# Side-chain edits at the interface of a nanobody and an acylglycerol kinase family protein

The starting design was a 120-residue nanobody whose CDR2 lay against helices of an acylglycerol kinase family protein from Jeotgalibaca porci, while its CDR3 ran alongside a target strand. Binding was never measured; all structures and outcomes are computed predictions.

Target sequence: MLKCFVIINPSSGKIRYKEYLPELTNVLKQKFSEIELVYTEKKGDGIHYGLTTDADTVIVVGGDGTIREVVNGLMQQERVPKLGVIPAGTVNDLARALNIPLHPFKAIAVLKKDTVKYIDVG

Starting nanobody: QVQLQESGGGLVQPGGSLRLSCAASGSLGKAFVMGWYRQTPGNQRELVATIFSDGTTDYADSLKGRFTISRENAENTVYLQMNSLKPEDTAIYYCKYLELKLLGKLEGYWGQGTQVTVSS

Backbone model:
């Protein structure tokens, strides 16, 4: 069973997450049997979620601060999941370094092209 | 593959200073995080400080102000400057490298550790 954990900073970026969340979840449903969404409310929530997740893939929707918090949490685990990023910050330096499109819908399109597990279900 | 070599540990008196080094070699990616962790007997490893490939640093709250993480850009070497050392800082200090990849397996590598002992 493939589990995806989506960590959303709802306060990030000019394009509100609600505009692209339906497309994101539709794409993720094609790839994962279980999807959990959580929202950050305060500084440090990203670290907590990164430290405690048992998912196979973690998707971060946010800016550099949220991404760094999640990564700092993941670094403390023995198991390291796959990481995806939907850039939703102002600067997005980490997304740039990862060659991720900075527009959320384009970043989701990159996720959509990854066909790793869907064929096994269908 | 990435290999990490820690150095700079040793015996120091309370109030003293040490500078730890972690040299990374091999095929390093463009996006990564390096960090220092420490482990005391009977406890889990705890985060000390991290530095991302873009230079941004983060610290454990209790250690902020006494410890400084930095990176030598040309050498892929990360340093931990430890000042005002206390007996409680006695631990094995480990360096970790984590390469960030879009939807790829994140590749994490640990050093072998270096002992820091703070004792009179």
């Amino acid at each position: 069973m493939l589990k995806c954990f989506v960590i959303i900073n709802p306060s990030s970026g000019k394009i509100r997450y609600k505009e692209y969340l339906p497309e994101l979840t539709n794409v993720l449903k094609q790839k994962f049997s279980e999807i959990e969404l959580v929202y950050t409310e305060k500084k440090g929530d990203g670290i907590h979620y990164g430290l405690t997740t048992d998912a196979d893939t973690v998707i971060v929707v946010g800016g550099d601060g949220t991404i760094r918090e999640v990564v700092n949490g993941l670094m403390q685990q023995e198991r390291v999941p796959k990481l995806g990023v939907i850039p939703a910050g102002t600067v997005n330096d980490l997304a740039r370094a990862l060659n991720i499109p900075l527009h959320p819908f384009k970043a989701i399109a990159v996720l959509k092209k990854d066909t790793v597990k869907y064929i096994d279900v269908g | 593959q990435v290999q990490l070599q820690e150095s700079g540990g040793g015996l120091v008196q309370p109030g003293g200073s040490l500078r730890l080094s972690c040299a990374a070699s091999g095929s390093l990616g463009k996006a990564f995080v390096m960090g220092w962790y420490r482990q005391t007997p009977g406890n889990q490893r705890e985060l000390v400080a991290t530095i991302f490939s873009d230079g941004t640093t983060d610290y454990a709250d209790s250690l902020k102000g006494r410890f400084t993480i930095s990176r030598e850009n040309a050498e892929n070497t990360v340093y931990l400057q430890m000042n005002s050392l206390k007996p409680e800082d006695t631990a094995i200090y480990y360096c970790k490298y984590l390469e960030l990849k879009l939807l790829g397996k994140l590749e994490g590598y640990w050093g072998q550790g270096t002992q820091v002992t703070v004792s009179s």

Numbering is sequential along each chain, with no antibody scheme. Binder F52 rested on target R68, V71 and N72, and binder V33, Y37, K96 and L98 surrounded target M75. Binder L103 formed a backbone-to-backbone hydrogen bond with target L83. Each variant was made from the best design so far, the incumbent.

## The helical face and adjoining strand

The K96T and L106F variant was predicted to be a greatly impaired binder. Binder T96 only grazed target M75, losing lysine's hydrogen bond to that residue's backbone, while F106 kept leucine's contacts with target V80 and L83. Threonine's shorter reach may have mattered, but neither edit was isolated. Both were discarded.

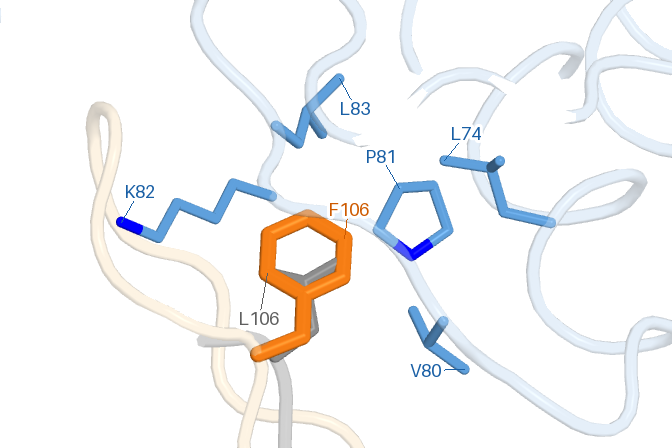
L106F near target V80 and L83, with the old side chain gray, the new one orange and target residues blue. Here and below, any dashes link polar atoms that lie close in one sampled model; a bond that most other predictions lack is treated as absent in the text.

With F52L and L98T, modelled association was strongly disfavored relative to the incumbent. Binder F52 had covered target R68, V71 and N72, and binder L98 had met target M75 and V80. Both edits removed hydrophobic surface, but the variant could not be placed reliably, leaving its contacts unknown. It was dropped.

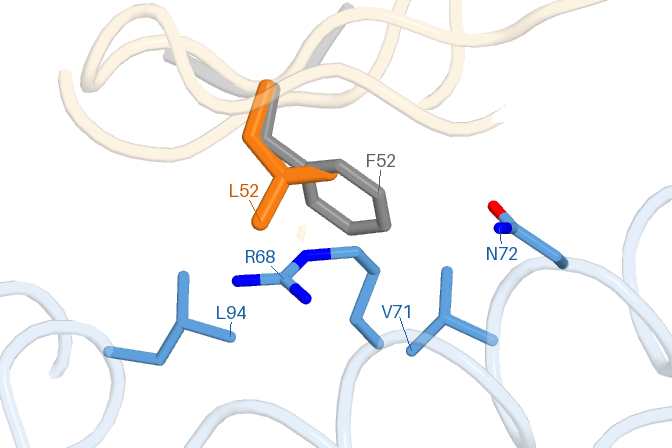
F52L with target R68, V71, N72 and L94.

T50Q with G104M appeared to impair predicted binding and was rejected. Binder Q50 touched target N72 without threonine's hydrogen bond, and binder F52 and D58 also lost their interactions with N72. Binder M104, like glycine, only skimmed the target. Disturbance around N72 was a plausible cause.

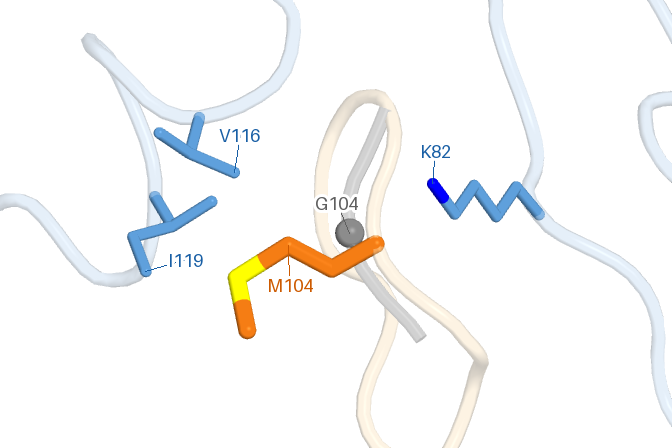
G104M with target K82, V116 and I119.

Once L102F was made, the binder was expected to grip more tightly, and it became the incumbent. Leucine had contacted target I100, whereas phenylalanine also reached target G84 and V110, perhaps filling this nonpolar patch more fully. Binder T56 also gained a hydrogen bond to target R68.

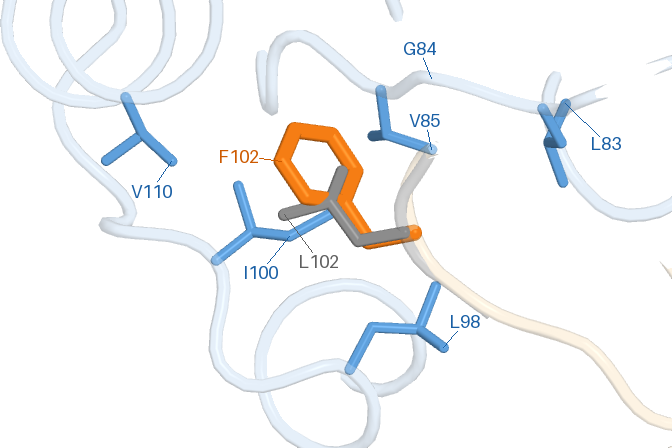
L102F with target G84, I100 and V110.

The binder bearing G104M as its only new edit was modelled to engage about as tightly as the incumbent, which stayed. Methionine again merely brushed target P81, K82 and L83. This pointed to T50Q as the earlier liability, although the background had changed.

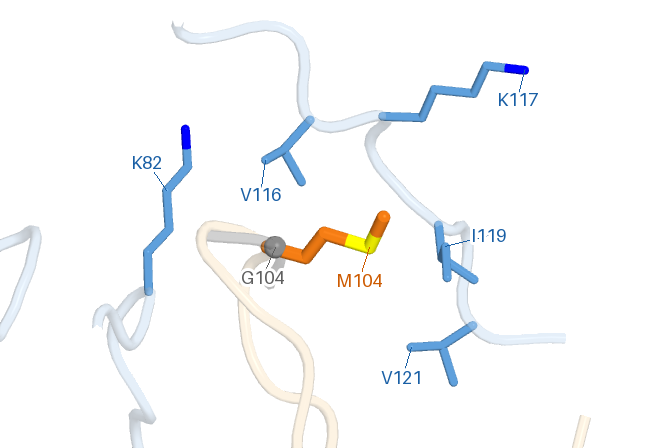
G104M with target K82, V116, I119 and V121.

## Around target R68 and D93

The D54T variant was an improved binder by prediction and was carried forward. Aspartate had formed a salt bridge with target R68 but lay near the like charge of target D93. Threonine packed against target D93 and L94, while binder D58 took up a bridge to R68 and binder F52 reached L94. Relieving repulsion while keeping R68 paired may explain the gain.

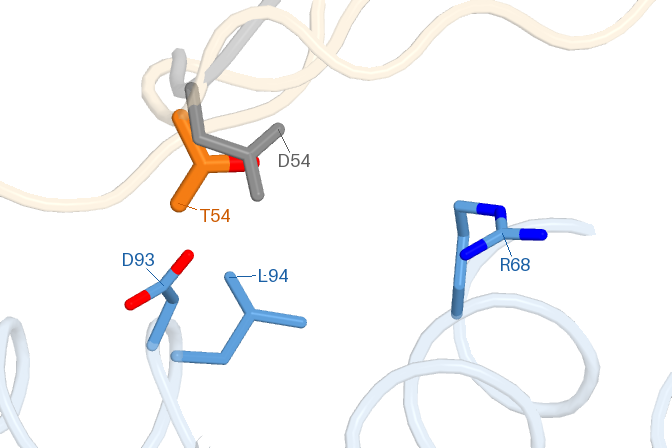
D54T with target R68, D93 and L94.

## Along the target strand

For L106R, computed association was on par with the incumbent, and the edit was not kept. Arginine hydrogen-bonded to the backbone of target P81, as leucine's backbone had, and exchanged contact with target V80 for K82 while retaining L83. The trade seemed even.

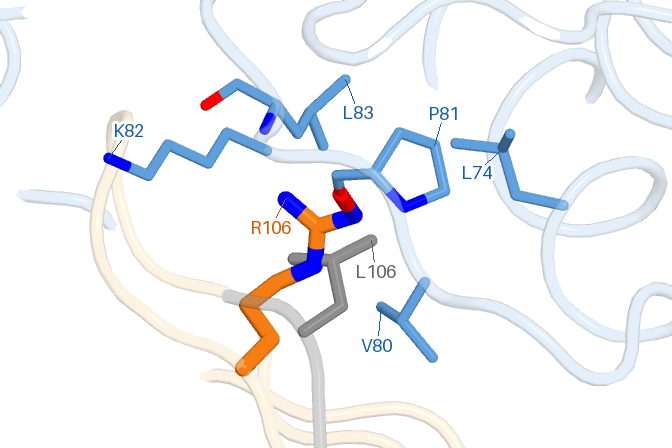
L106R with target V80, P81, K82 and L83.

L103V appeared to weaken modelled binding and was discarded. Valine still touched target L111 but lost leucine's contact with target D114 and its backbone pairing with target L83. A shorter, β-branched side chain probably fitted this site less well.

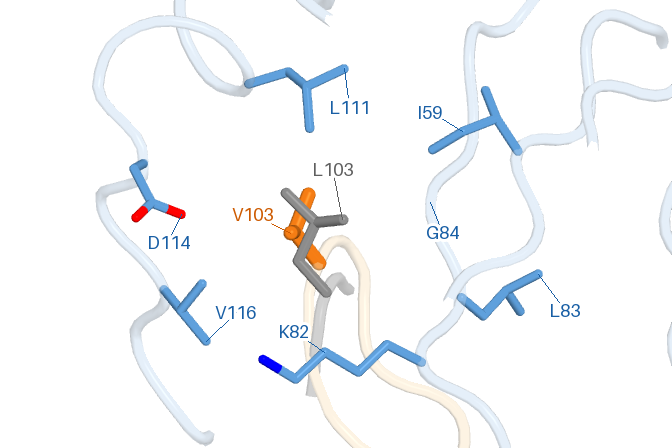
L103V with target L83, L111 and D114.

After K105V, the predicted grip was about as tight as the incumbent's, so lysine stayed. Valine rested on target K82, which lysine had scarcely touched, but this added packing brought no evident benefit.

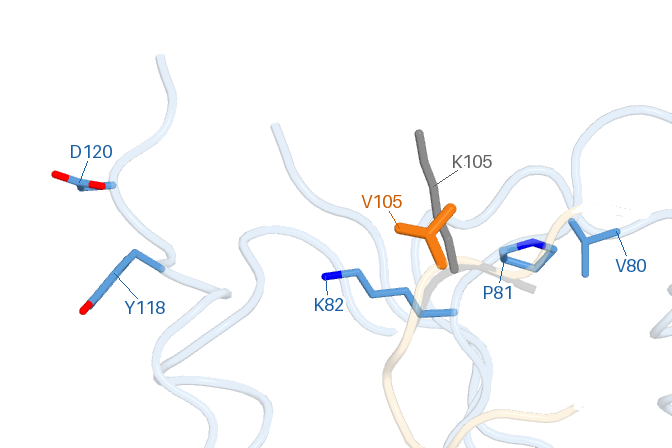
K105V with target V80, P81 and K82.

## The CDR2 and CDR3 contact surfaces

The binder bearing T56G and L106Q was predicted to engage more tightly and replaced the incumbent. Glycine largely gave up threonine's contact with target R68. Glutamine kept target V80 but lost the packing against target L83 and the backbone bond to target P81. These losses did not explain the gain, and neither edit could be credited alone.

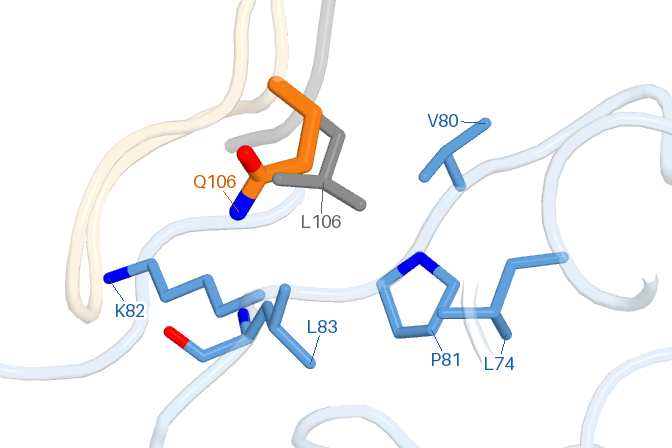
L106Q with target V80, P81 and L83.

The computed verdict on L103W was an impaired binder, and leucine was retained. Tryptophan preserved the backbone bond to target L83 and the contact with target L111, but traded target G84 and D114 for F32, T57 and I59. Together with the valine result, this suggested that leucine's shape mattered more than hydrophobic bulk.

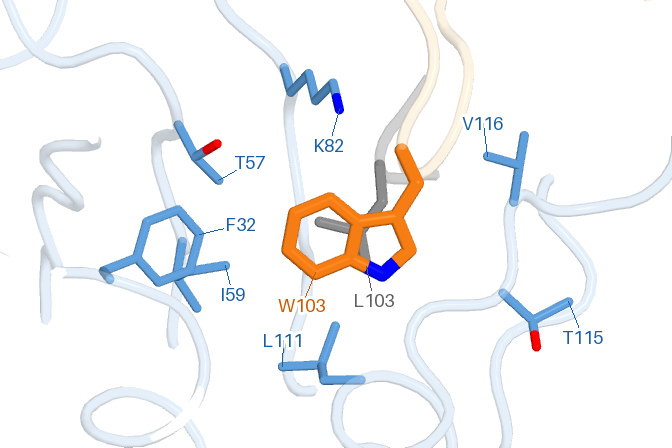
L103W with target F32, T57, I59 and L111.

With G56Y and L103V, predicted association was heavily disfavored, and both were dropped. Where glycine had made little contact, tyrosine lay against target D64 and R68 and hydrogen-bonded to D64. Valine lost target G84 but this time kept the bond to target L83, so breaking that bond could not explain both valine results. Tyrosine's share remained unresolved.

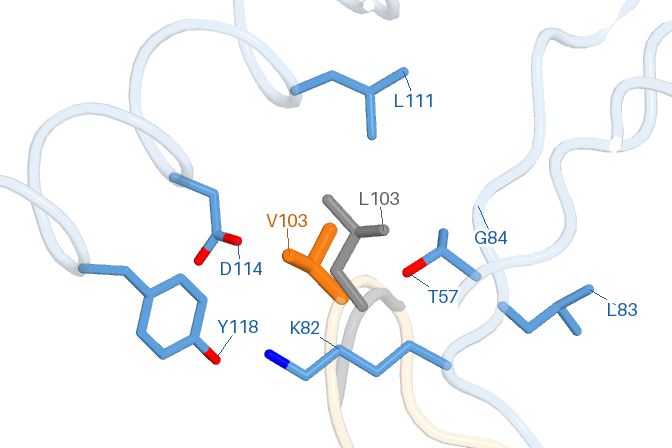
L103V with target L83, G84, L111 and D114.

T54D with F102L appeared to leave predicted binding about unchanged, and the incumbent stood. Aspartate regained its salt bridge with target R68, now near the like charge of target D64, while binder D58 lost its bonds to target R68 and N72. Leucine retreated to target I100. The contacts did not explain why reversing two earlier gains cost so little; their value may have depended on background.

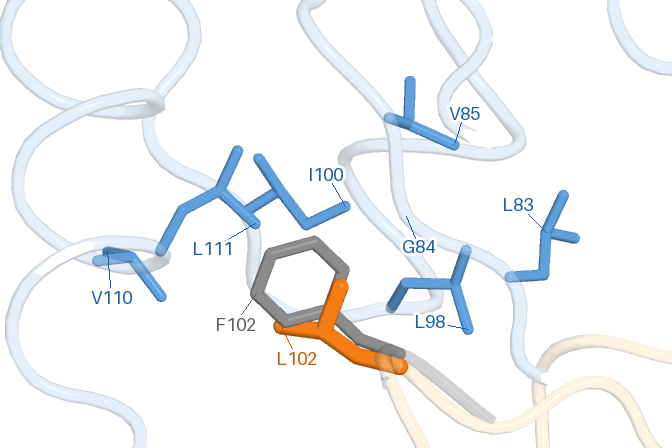
F102L with target G84, I100, V110 and L111.

## The CDR3 turn

Once K101R was made, the expected grip roughly matched the incumbent's. Lysine had grazed target L83 and L98, whereas arginine leaned on target V121 with the same positive charge. The edit was not adopted.

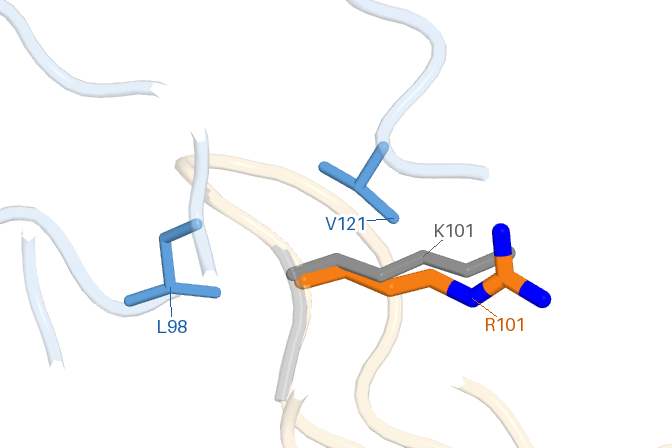
K101R with target L98 and V121.

The K105P binder was modelled to engage about as tightly as the incumbent and was set aside. Neither residue held a consistent target contact, and the loop apparently tolerated proline's restricted backbone.

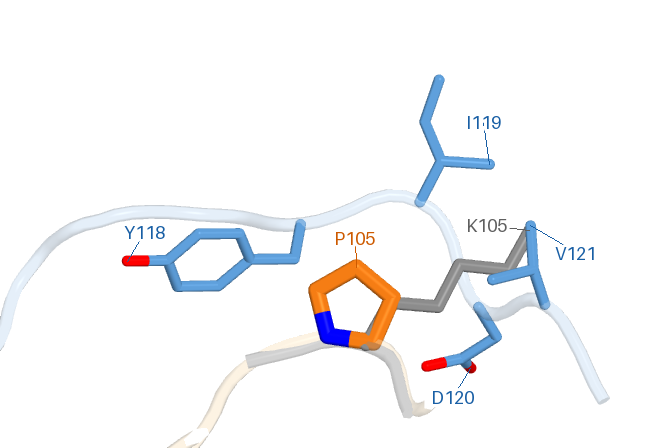
K105P with target Y118, I119, D120 and V121.

The G104A variant was predicted to be an essentially equivalent binder, so glycine remained. Both residues only skirted target K82 and L83. As with methionine, there seemed to be room for a side chain but little to gain.

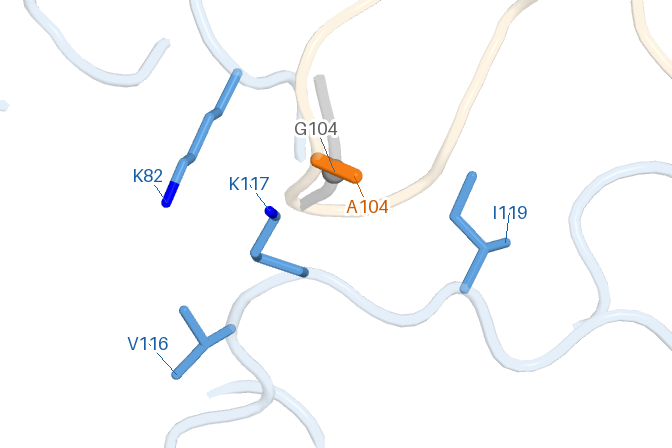
G104A with target K82, V116 and I119.

## The sites at target N72 and I100

For F52E, computed association was far less favorable than for the incumbent, and the edit was rejected. Glutamate formed a salt bridge with target R68 but gave up the ring's contacts with target V71, N72 and L94, and binder D58 lost its own bridge. The new charge pair apparently could not replace broad nonpolar packing.

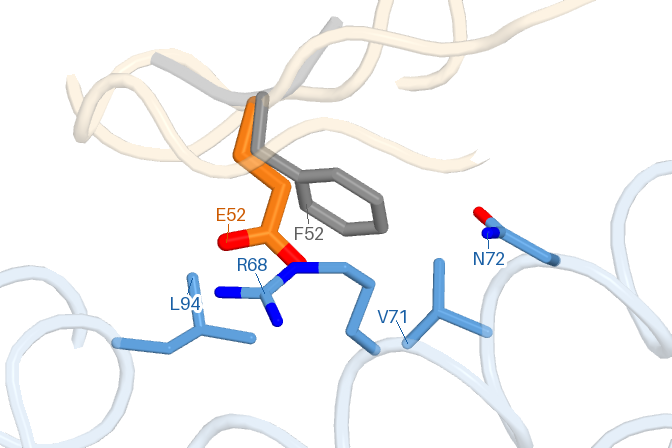
F52E with target R68, V71, N72 and L94.

T50I with F102H appeared to have little net effect on modelled binding and was not kept. Isoleucine lost the hydrogen bond to target N72 but packed against it and target M75. Histidine gave up target V110 and L111 while hydrogen-bonding to the backbone of target V85. Gains and losses may have offset each other.

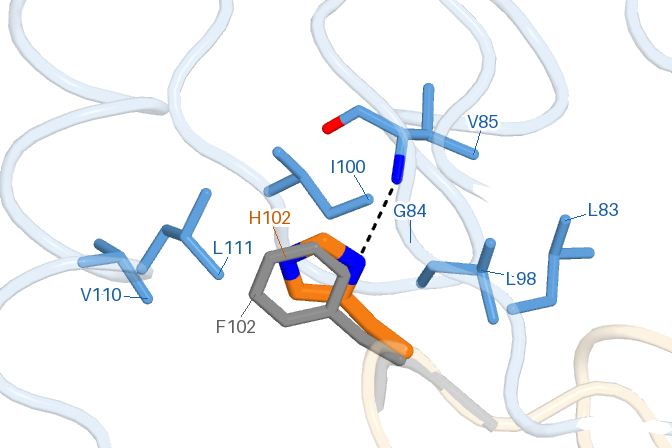
F102H with target G84, V85, I100 and V110.

## The final interface

The best design carried D54T, T56G, L102F and L106Q. It was predicted to bind far better than the starting design, with a confidently modelled interface.

Final nanobody: QVQLQESGGGLVQPGGSLRLSCAASGSLGKAFVMGWYRQTPGNQRELVATIFSTGGTDYADSLKGRFTISRENAENTVYLQMNSLKPEDTAIYYCKYLELKFLGKQEGYWGQGTQVTVSS

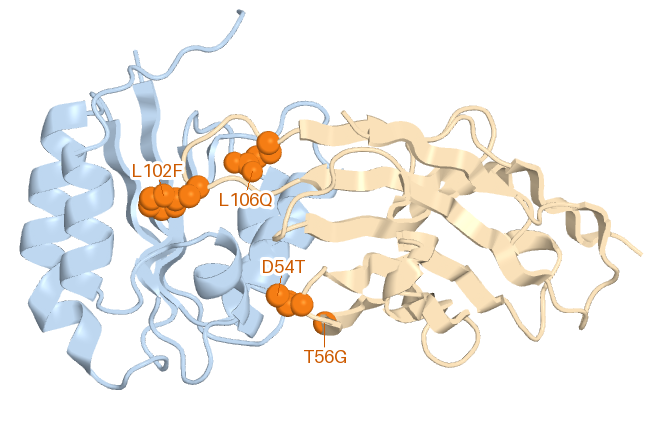
The final complex, with the target pale blue, the binder pale orange and side chains that differ from the start as orange spheres.

On the helical face, the predictions favored an aromatic ring at binder position 52, spread over target R68, V71, N72 and L94. Beside it, binder T50 and D58 hydrogen-bonded to target N72, D58 paired with target R68, and neutral binder T54 suited target D93. Binder K96 and L98 stayed against target M75; replacing either with threonine fared very poorly, though only paired edits tested this.

Along the strand, the predictions favored leucine at binder position 103, with its backbone paired to target L83, and phenylalanine at 102, against target I100 and V110. The benefits of binder F102 and T54 seemed to depend on context, and binder G56 and Q106 were supported only as a pair. Binder positions 101, 104 and 105 tolerated the edits tried without benefit. The clearest changes to avoid, by prediction, were replacing the ring at 52 with an acid and exchanging leucine at 103 for smaller valine or bulkier tryptophan.